Nanobody variants against a Planctomycetia WYL domain-containing protein

The surface this nanobody covers on its target, a WYL domain-containing protein from Planctomycetia, is a stretch of beta strands bordered by loops and helical segments. Leucine, valine and phenylalanine give it a hydrophobic character, with arginines and acidic residues among and around them. All structures and outcomes here are computed predictions, with no laboratory measurement behind them.

Target sequence: MRQLIQRAIRQSDDLVLVFDYQDSKGAVTRRVVSAVRFLAADRFLALCLSREEPRQFYLARCQNMRLDWANNFVMPVPMAG

Starting nanobody: QVQLQESGGGLVQAGGSLRLSCAASGRTFSIQLMGWYRQAPGKEREFVATIARPGITAYADSVKGRFTISRDNAKNTVYLQMNSLKPEDTAVYYCAAIPANTSYSDTTMRDAYDYWGQGTQVTVSS

Here is the predicted structure of the unmutated complex.
């Protein structure tokens, strides 16, 4: 798991993480995120495709983690200028 | 090191528009995420908008549909287009950036923002 997160951080132009995440209430949802950095050995910071502010994710609450191409998930970005 | 410089703030009437810019210089290849925060007098700093390297964006609920964040990849510059401005948008707007880090250093989400600009004042008159 940690190696997938490290690769997503190093190749963040091209890669996102896809995983199932259990929140503090026990609900499990699928997440697609741009990985930003580790905050500690047990948690990392990422930006969800769902357009919420950046948040922390605990590794222990992540399951079925894989890399995917960011181009499969990128929302339209407004043109510069 | 990375330096961030905001520009484009000013005084505008309610319903008007402004475009903020944040130019990054220095070792900008390490920047993973850039965004905008704002702080009104007597209030805590709040999230406004952010953009990550693959182009994924996010917005605070209070600005969705009115503000648009974009990035010029060639210039390492982010923009905040602010439309339909309201008096409650009055604040100092800060550009902030998070560098890539694969180390397991203990930190908080707040302290993960290593780089901040000096801020630009936006004032929306009624």
């Amino acid at each position: 798991m940690r190696q997938l997160i490290q690769r997503a951080i190093r190749q963040s132009d091209d890669l996102v993480l896809v995983f199932d995440y259990q929140d503090s209430k026990g609900a499990v949802t699928r997440r697609v995120v741009s990985a930003v950095r580790f905050l500690a050995a047990d948690r990392f910071l990422a930006l969800c495709l769902s357009r919420e502010e950046p948040r922390q994710f605990y590794l222990a609450r992540c399951q079925n983690m894989r890399l995917d191409w960011a181009n499969n998930f990128v929302m339209p970005v407004p043109m510069a200028g | 090191q990375v330096q961030l410089q905001e520009s484009g703030g000013g005084l505008v009437q309610a319903g008007g528009s402004l475009r903020l810019s944040c130019a990054a210089s220095g070792r900008t290849f390490s920047i993973q995420l850039m965004g905008w925060y704002r702080q009104a007098p007597g209030k805590e700093r709040e999230f406004v908008a952010t953009i990550a390297r693959p182009g994924i964006t996010a917005y605070a609920d209070s600005v969705k549909g009115r503000f648009t964040i974009s990035r010029d990849n060639a210039k390492n510059t982010v923009y905040l287009q602010m439309n339909s401005l309201k008096p409650e948008d009055t604040a100092v707007y800060y550009c902030a950036a998070i560098p890539a880090n694969t180390s397991y250093s203990d930190t908080t989400m707040r302290d993960a923002y290593d780089y901040w600009g000096q801020g630009t004042q936006v004032t929306v008159s009624s």

Residues are numbered sequentially along each chain, not by an antibody scheme. At the start, the binder's CDR1 loop lies by target Ile9, Ser12 and Val36, CDR2 covers target Leu47 and nearby loops, and CDR3 runs along target Arg37 to Leu39. Each variant is compared with its parent, the best design up to that point.

The change p.Gln32Asn, in CDR1, is predicted to bind better. Glutamine hydrogen bonds to target Ser12 and the Ile9 backbone and rests against Val36. Asparagine keeps all of this and adds a hydrogen bond to the target's Val36 backbone. The same amide on a side chain one carbon shorter appears to fit the spacing of these polar groups more closely. This variant becomes the parent.

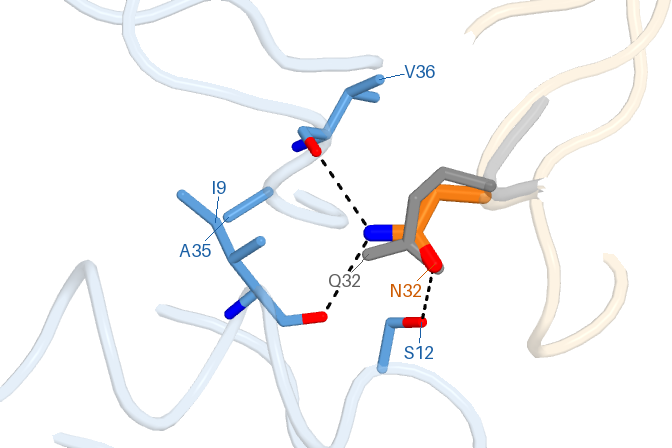
Binder p.Gln32Asn, with the old side chain in gray, the new one in orange, and target Ile9, Ser12, Ala35 and Val36 in blue. Only one of the repeated predictions is pictured each time, with dashes for its possible hydrogen bonds; the text goes by what most predictions agree on, which may be fewer bonds.

Combining p.Ile56Thr in CDR2 with p.Asp106Gly in CDR3 ranks far lower. The smaller, more polar threonine still meets target Leu47 and Leu49 but no longer reaches Val74, and glycine gives up the aspartate's salt bridge to target Arg43. Binder Ala52 also leaves target Leu47. New bonds from binder Ala112 and Asp114 to target Arg37 evidently do not compensate. Either change could be responsible, and neither is kept.

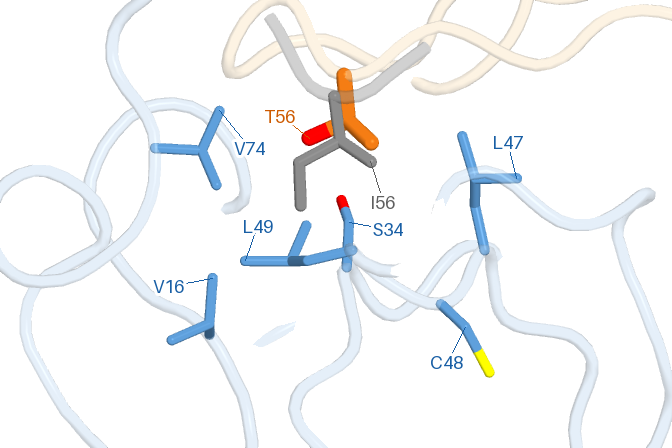
Binder p.Ile56Thr beside target Leu47, Leu49 and Val74.

The CDR3 pair p.Asn101Ala and p.Tyr104Phe is expected to hurt. Asn101 lies against target Arg37 and shares a backbone hydrogen bond with Phe38, whereas alanine only grazes Arg37. Without the tyrosine hydroxyl, binder position 104 loses its hydrogen bond to target Gln6 and its contact with Arg2, though the ring stays on Phe38 and Ala41. The loss of a backbone bond after a side chain change suggests that the loop has shifted. The parent stays.

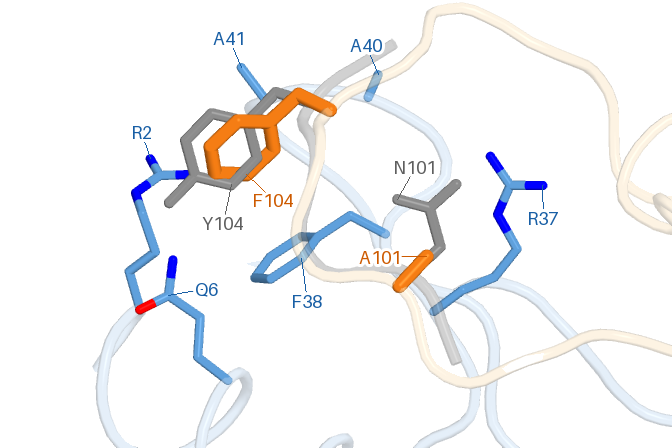
Binder p.Asn101Ala and p.Tyr104Phe with target Arg2, Gln6, Arg37, Phe38 and Ala41.

In CDR2, p.Ala52His is predicted to destabilize the complex greatly. The alanine methyl sits against target Leu47, while histidine instead contacts and hydrogen bonds to target Ser34. Polar contacts appear elsewhere, but binder Asn32 loses its bond to target Ile9, and binder Thr50 and Arg53 come away from target Leu47 and Ser12, respectively. The ring is probably too large to fit without displacing its neighbours, and Ala52 is retained.

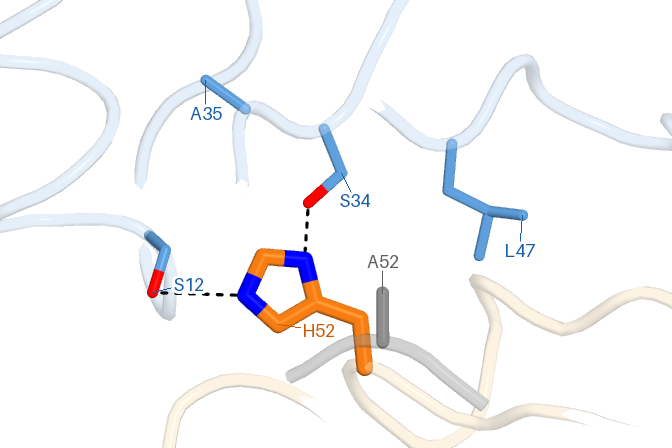
Binder p.Ala52His near target Ser12, Ser34, Ala35 and Leu47.

With p.Pro99Arg in CDR3, the design ranks higher. Both residues only brush target Val36 and Arg37, so direct contacts do not explain the result. Nearby, binder Ile98 gains contact with target Leu45, binder Tyr104 reaches target Ala40, and the backbone of binder Ala112 bonds to target Arg37. Removing proline's backbone constraint may let the loop settle more favorably. Arg99 is carried forward with Asn32.

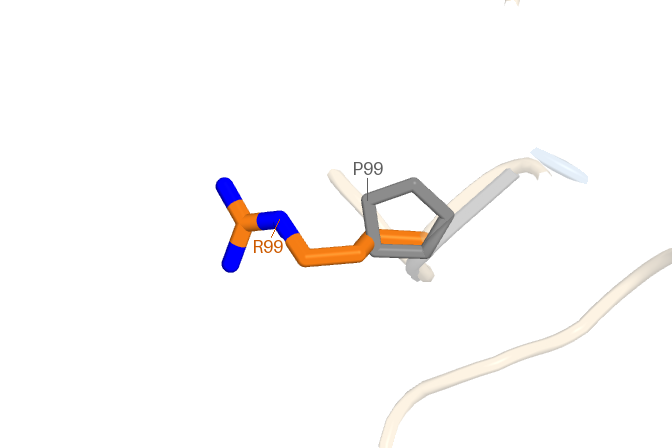
Binder p.Pro99Arg, with no target residue close enough to be drawn.

A variant carrying p.Asp106Ser and p.Ala112Val, both in CDR3, is predicted to bind worse. Neutral serine cannot keep the salt bridge to target Arg43. Valine gains contact with target Arg37, Leu39 and Leu45, but alanine's backbone bond to Arg37 disappears, and binder Ile98 and Met109 lose their respective contacts with target Leu45 and Leu39. The added bulk may simply displace existing packing. Both changes are dropped.

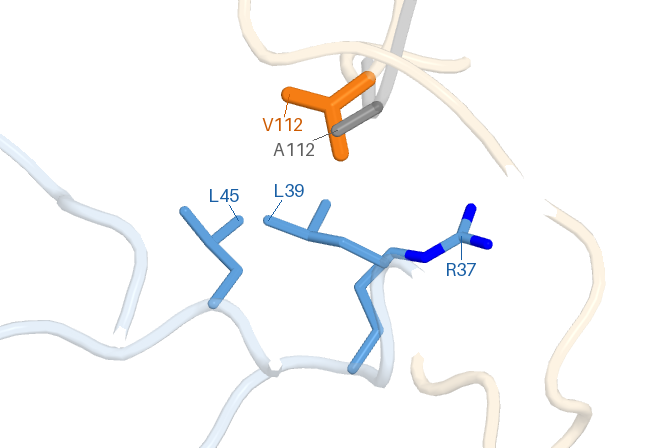
Binder p.Ala112Val with target Arg37, Leu39 and Leu45.

The CDR2 change p.Ile56Leu leaves the ranking about level. Leucine keeps contact with target Leu47 and Leu49 and exchanges Val74 for Cys48. This hydrophobic patch seems to accept either branching pattern in a side chain of the same size. The parent keeps isoleucine.

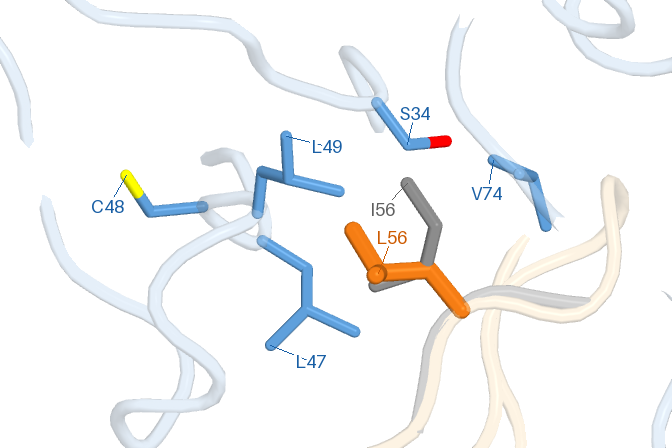
Binder p.Ile56Leu among target Leu47, Cys48, Leu49 and Val74.

Back in CDR1, p.Asn32His is expected to hurt substantially. Histidine hydrogen bonds to target Ser34 and the Ala35 backbone, in place of asparagine's bonds to Ser12 and the backbones of Ile9 and Val36. Binder Ala52 loses its packing against target Leu47, as does binder Arg53 against target Ser12 and Asp13. Glutamine, asparagine and histidine all form hydrogen bonds here, so size and geometry probably separate them. Asn32 stays.

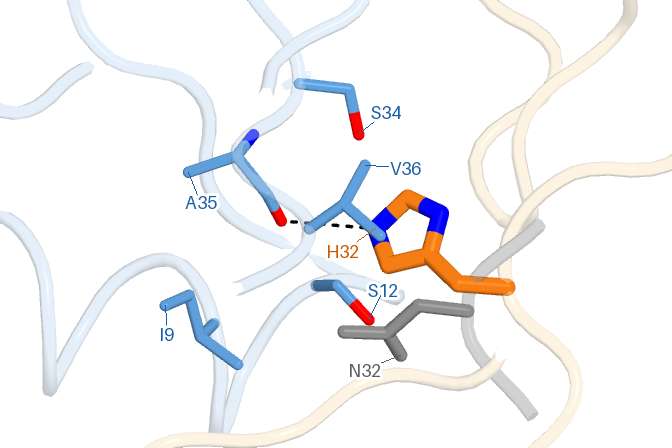
Binder p.Asn32His with target Ile9, Ser12, Ser34, Ala35 and Val36.

The variant p.Pro54Ser, in CDR2, ranks far below the parent. The binder's proline rests on target Ser34 and Ala70. Serine trades this packing for hydrogen bonds to target Ser34 and the Ser12 backbone, while binder Asn32 loses its bonds to the target backbone and binder Ala52 leaves target Leu47. Proline, which is kept, may hold CDR2 in a shape that also helps seat CDR1.

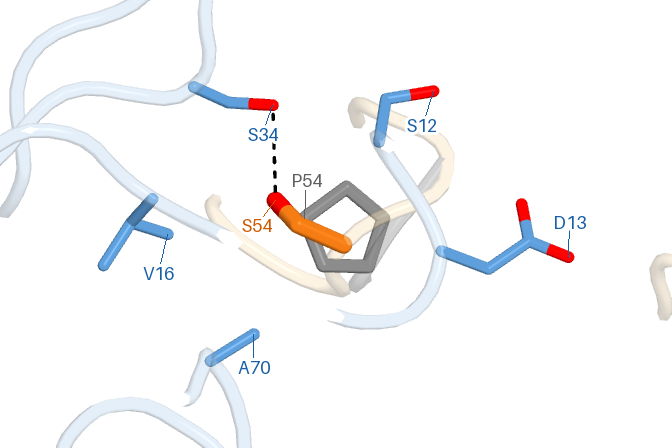
Binder p.Pro54Ser near target Ser12, Asp13, Ser34 and Ala70.

In CDR3, p.Ser105Trp is predicted to bind much worse. Serine makes only glancing contact with target Leu39 and Ala40. Tryptophan adds a backbone hydrogen bond to Ala40, and binder Met109 gains contact with target Pro54. These gains do not account for the outcome, although so large a ring might strain the loop. The change is set aside.

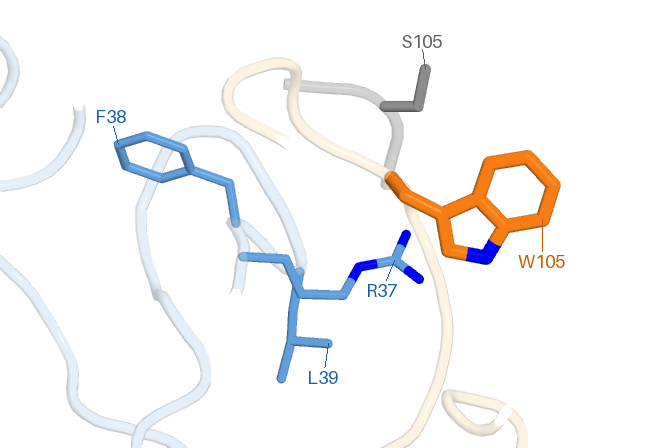
Binder p.Ser105Trp alongside target Arg37, Phe38 and Leu39.

Together, the CDR3 changes p.Tyr104Pro and p.Thr107Val are predicted to stabilize the complex. Proline keeps only the contact with target Ala40, giving up tyrosine's reach to Arg2, Gln6, Phe38 and Ala41. Valine preserves threonine's backbone bonds to target Leu39 and Arg43 and, with a methyl in place of the hydroxyl, also packs against Leu39. Binder Asp106 gains a backbone bond to that same leucine, while binder Ile98 leaves target Leu45. A closer fit along the strand may outweigh the lost aromatic contacts, but neither change can be credited alone. Both enter the parent.

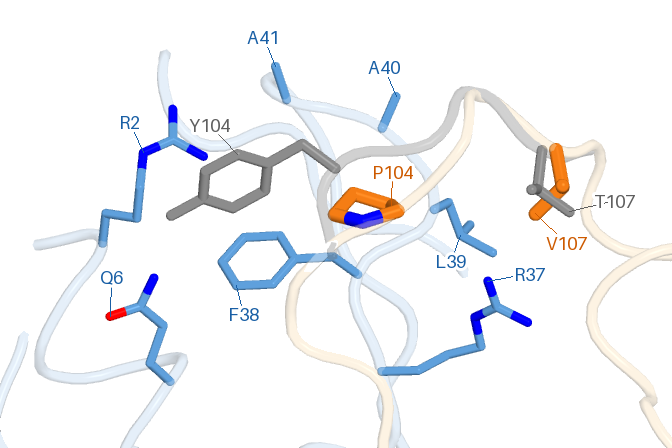
Binder p.Tyr104Pro and p.Thr107Val with target Arg2, Gln6 and the stretch from Arg37 to Ala41.

Pairing p.Asp106Ser with p.Ala112Leu in CDR3 ranks lower. Serine loses the aspartate's salt bridge to target Arg43, its backbone bond to Leu39 and its contact with Ala40. Leucine reaches target Leu45 but forfeits the backbone bond to Arg37, and binder Val107 no longer bonds to target Arg43. Losing the charge pair is a plausible cause, though its effect cannot be separated from the bulk at binder position 112. The parent is unchanged.

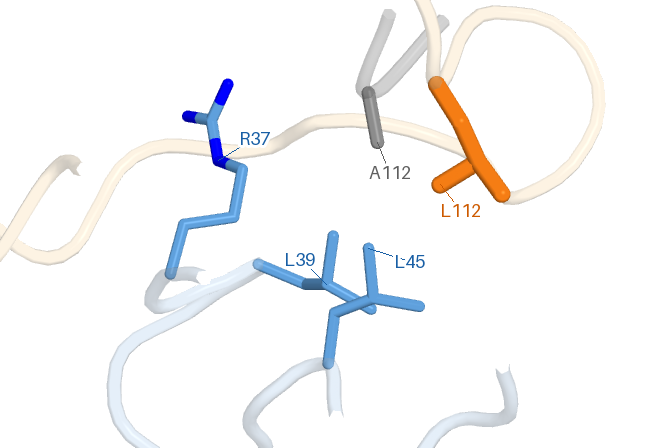
Binder p.Ala112Leu beside target Arg37, Leu39 and Leu45.

Little difference is expected from p.Thr50Val in CDR2 together with p.Thr108Val in CDR3. At binder position 50, valine matches threonine's shape and touches the same target residues, Leu47 and Pro54, which suggests that the hydroxyl is dispensable. Binder position 108 goes from skimming target Leu39 to having no consistent contact. Neither change is carried forward.

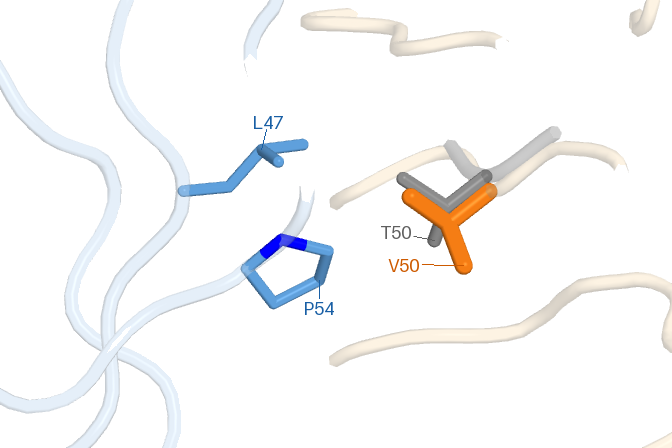
Binder p.Thr50Val with target Leu47 and Pro54.

The CDR2 change p.Pro54Asn is predicted to bind worse. Asparagine touches target Asp13 and hydrogen bonds to Ser34, but proline's contact with target Ala70 is gone. Binder Ala52 and Arg53 also come away from target Leu47 and Ser12, respectively. The penalty is smaller than with serine, yet again a new hydrogen bond seems a poor exchange for the ring's shape and rigidity. Proline remains.

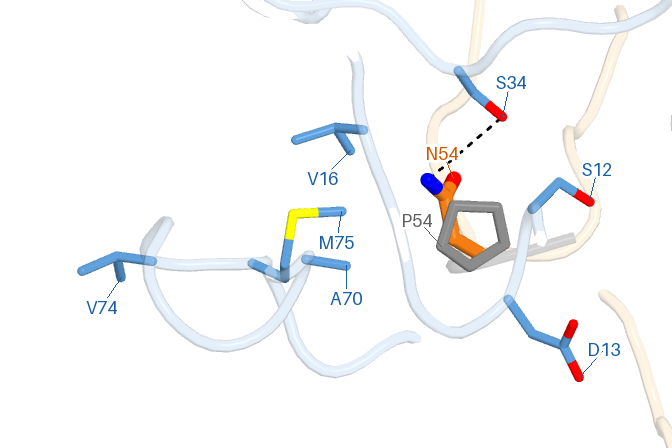
Binder p.Pro54Asn near target Ser12, Asp13, Ser34 and Ala70.

With p.Ala100Ser and p.Asn101Ile in CDR3, the variant ranks lower. Serine, like alanine, hardly meets the target, and isoleucine keeps both the contact with target Arg37 and the backbone bond to Phe38. Binder Ile98 regains target Leu45 as binder Ala52 loses target Leu47. The contacts offer no clear reason for the drop, and the parent stands.

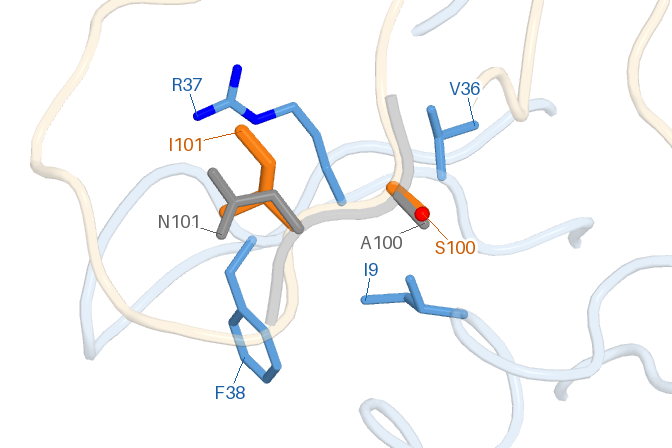
Binder p.Ala100Ser and p.Asn101Ile with target Ile9, Val36, Arg37 and Phe38.

Introducing p.Thr50Trp in CDR2 is predicted to destabilize the complex severely. Threonine touches target Leu47 and Pro54, and tryptophan keeps only the latter. Binder Leu33 and Ala52 also lose target Leu47, and framework Phe47 of the binder loses target Pro54. Since valine appears to be tolerated here, the likely problem is size, with the indole wedging the surfaces apart. Thr50 is retained.

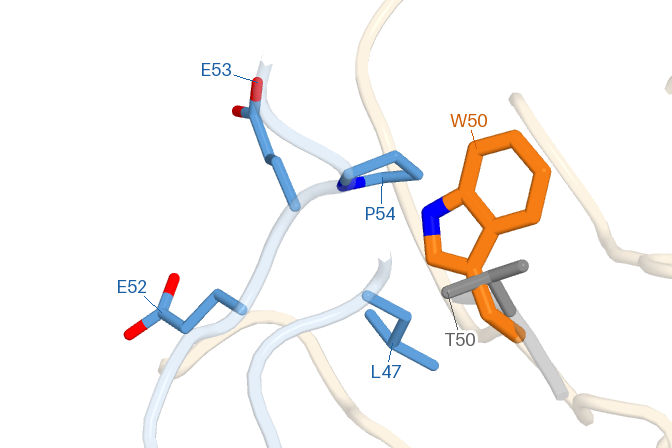
Binder p.Thr50Trp beside target Leu47, Glu52, Glu53 and Pro54.

The best design overall carries p.Gln32Asn, p.Pro99Arg, p.Tyr104Pro and p.Thr107Val. It ranks far higher than the starting nanobody, and its interface is predicted with confidence.

Final nanobody: QVQLQESGGGLVQAGGSLRLSCAASGRTFSINLMGWYRQAPGKEREFVATIARPGITAYADSVKGRFTISRDNAKNTVYLQMNSLKPEDTAVYYCAAIRANTSPSDVTMRDAYDYWGQGTQVTVSS

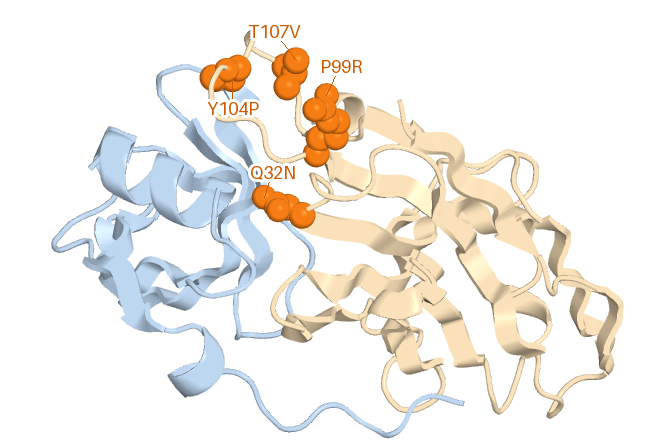
The whole final complex, with the target in pale blue, the binder in pale orange and the side chains that differ from the start as orange spheres.

Around target Leu47, the predictions favor close packing by binder Leu33, Thr50, Ala52 and Ile56. Threonine or valine suits position 50, alanine suits 52, and isoleucine or leucine suits 56. Beside this cluster, they favor the short amide of binder Asn32, which links target Ile9, Ser12 and Val36, and proline at binder position 54. Binder Arg53 supplies a modelled salt bridge to target Asp13, though no variant tests it.

In CDR3, the predictions favor backbone pairing with target Phe38 and Leu39, with arginine preferred to proline at binder position 99 and with Pro104 and Val107 taken together. Binder Asn101 and Asp106, the latter facing target Arg43, are worth keeping, since every variant replacing either ranks lower, although always alongside a second change. The changes to avoid in the binder are large rings at positions 32, 50, 52 and 105, small polar replacements for Pro54, and possibly extra bulk at 112. On this surface, a new hydrogen bond is seldom predicted to pay for disturbing the packing around it.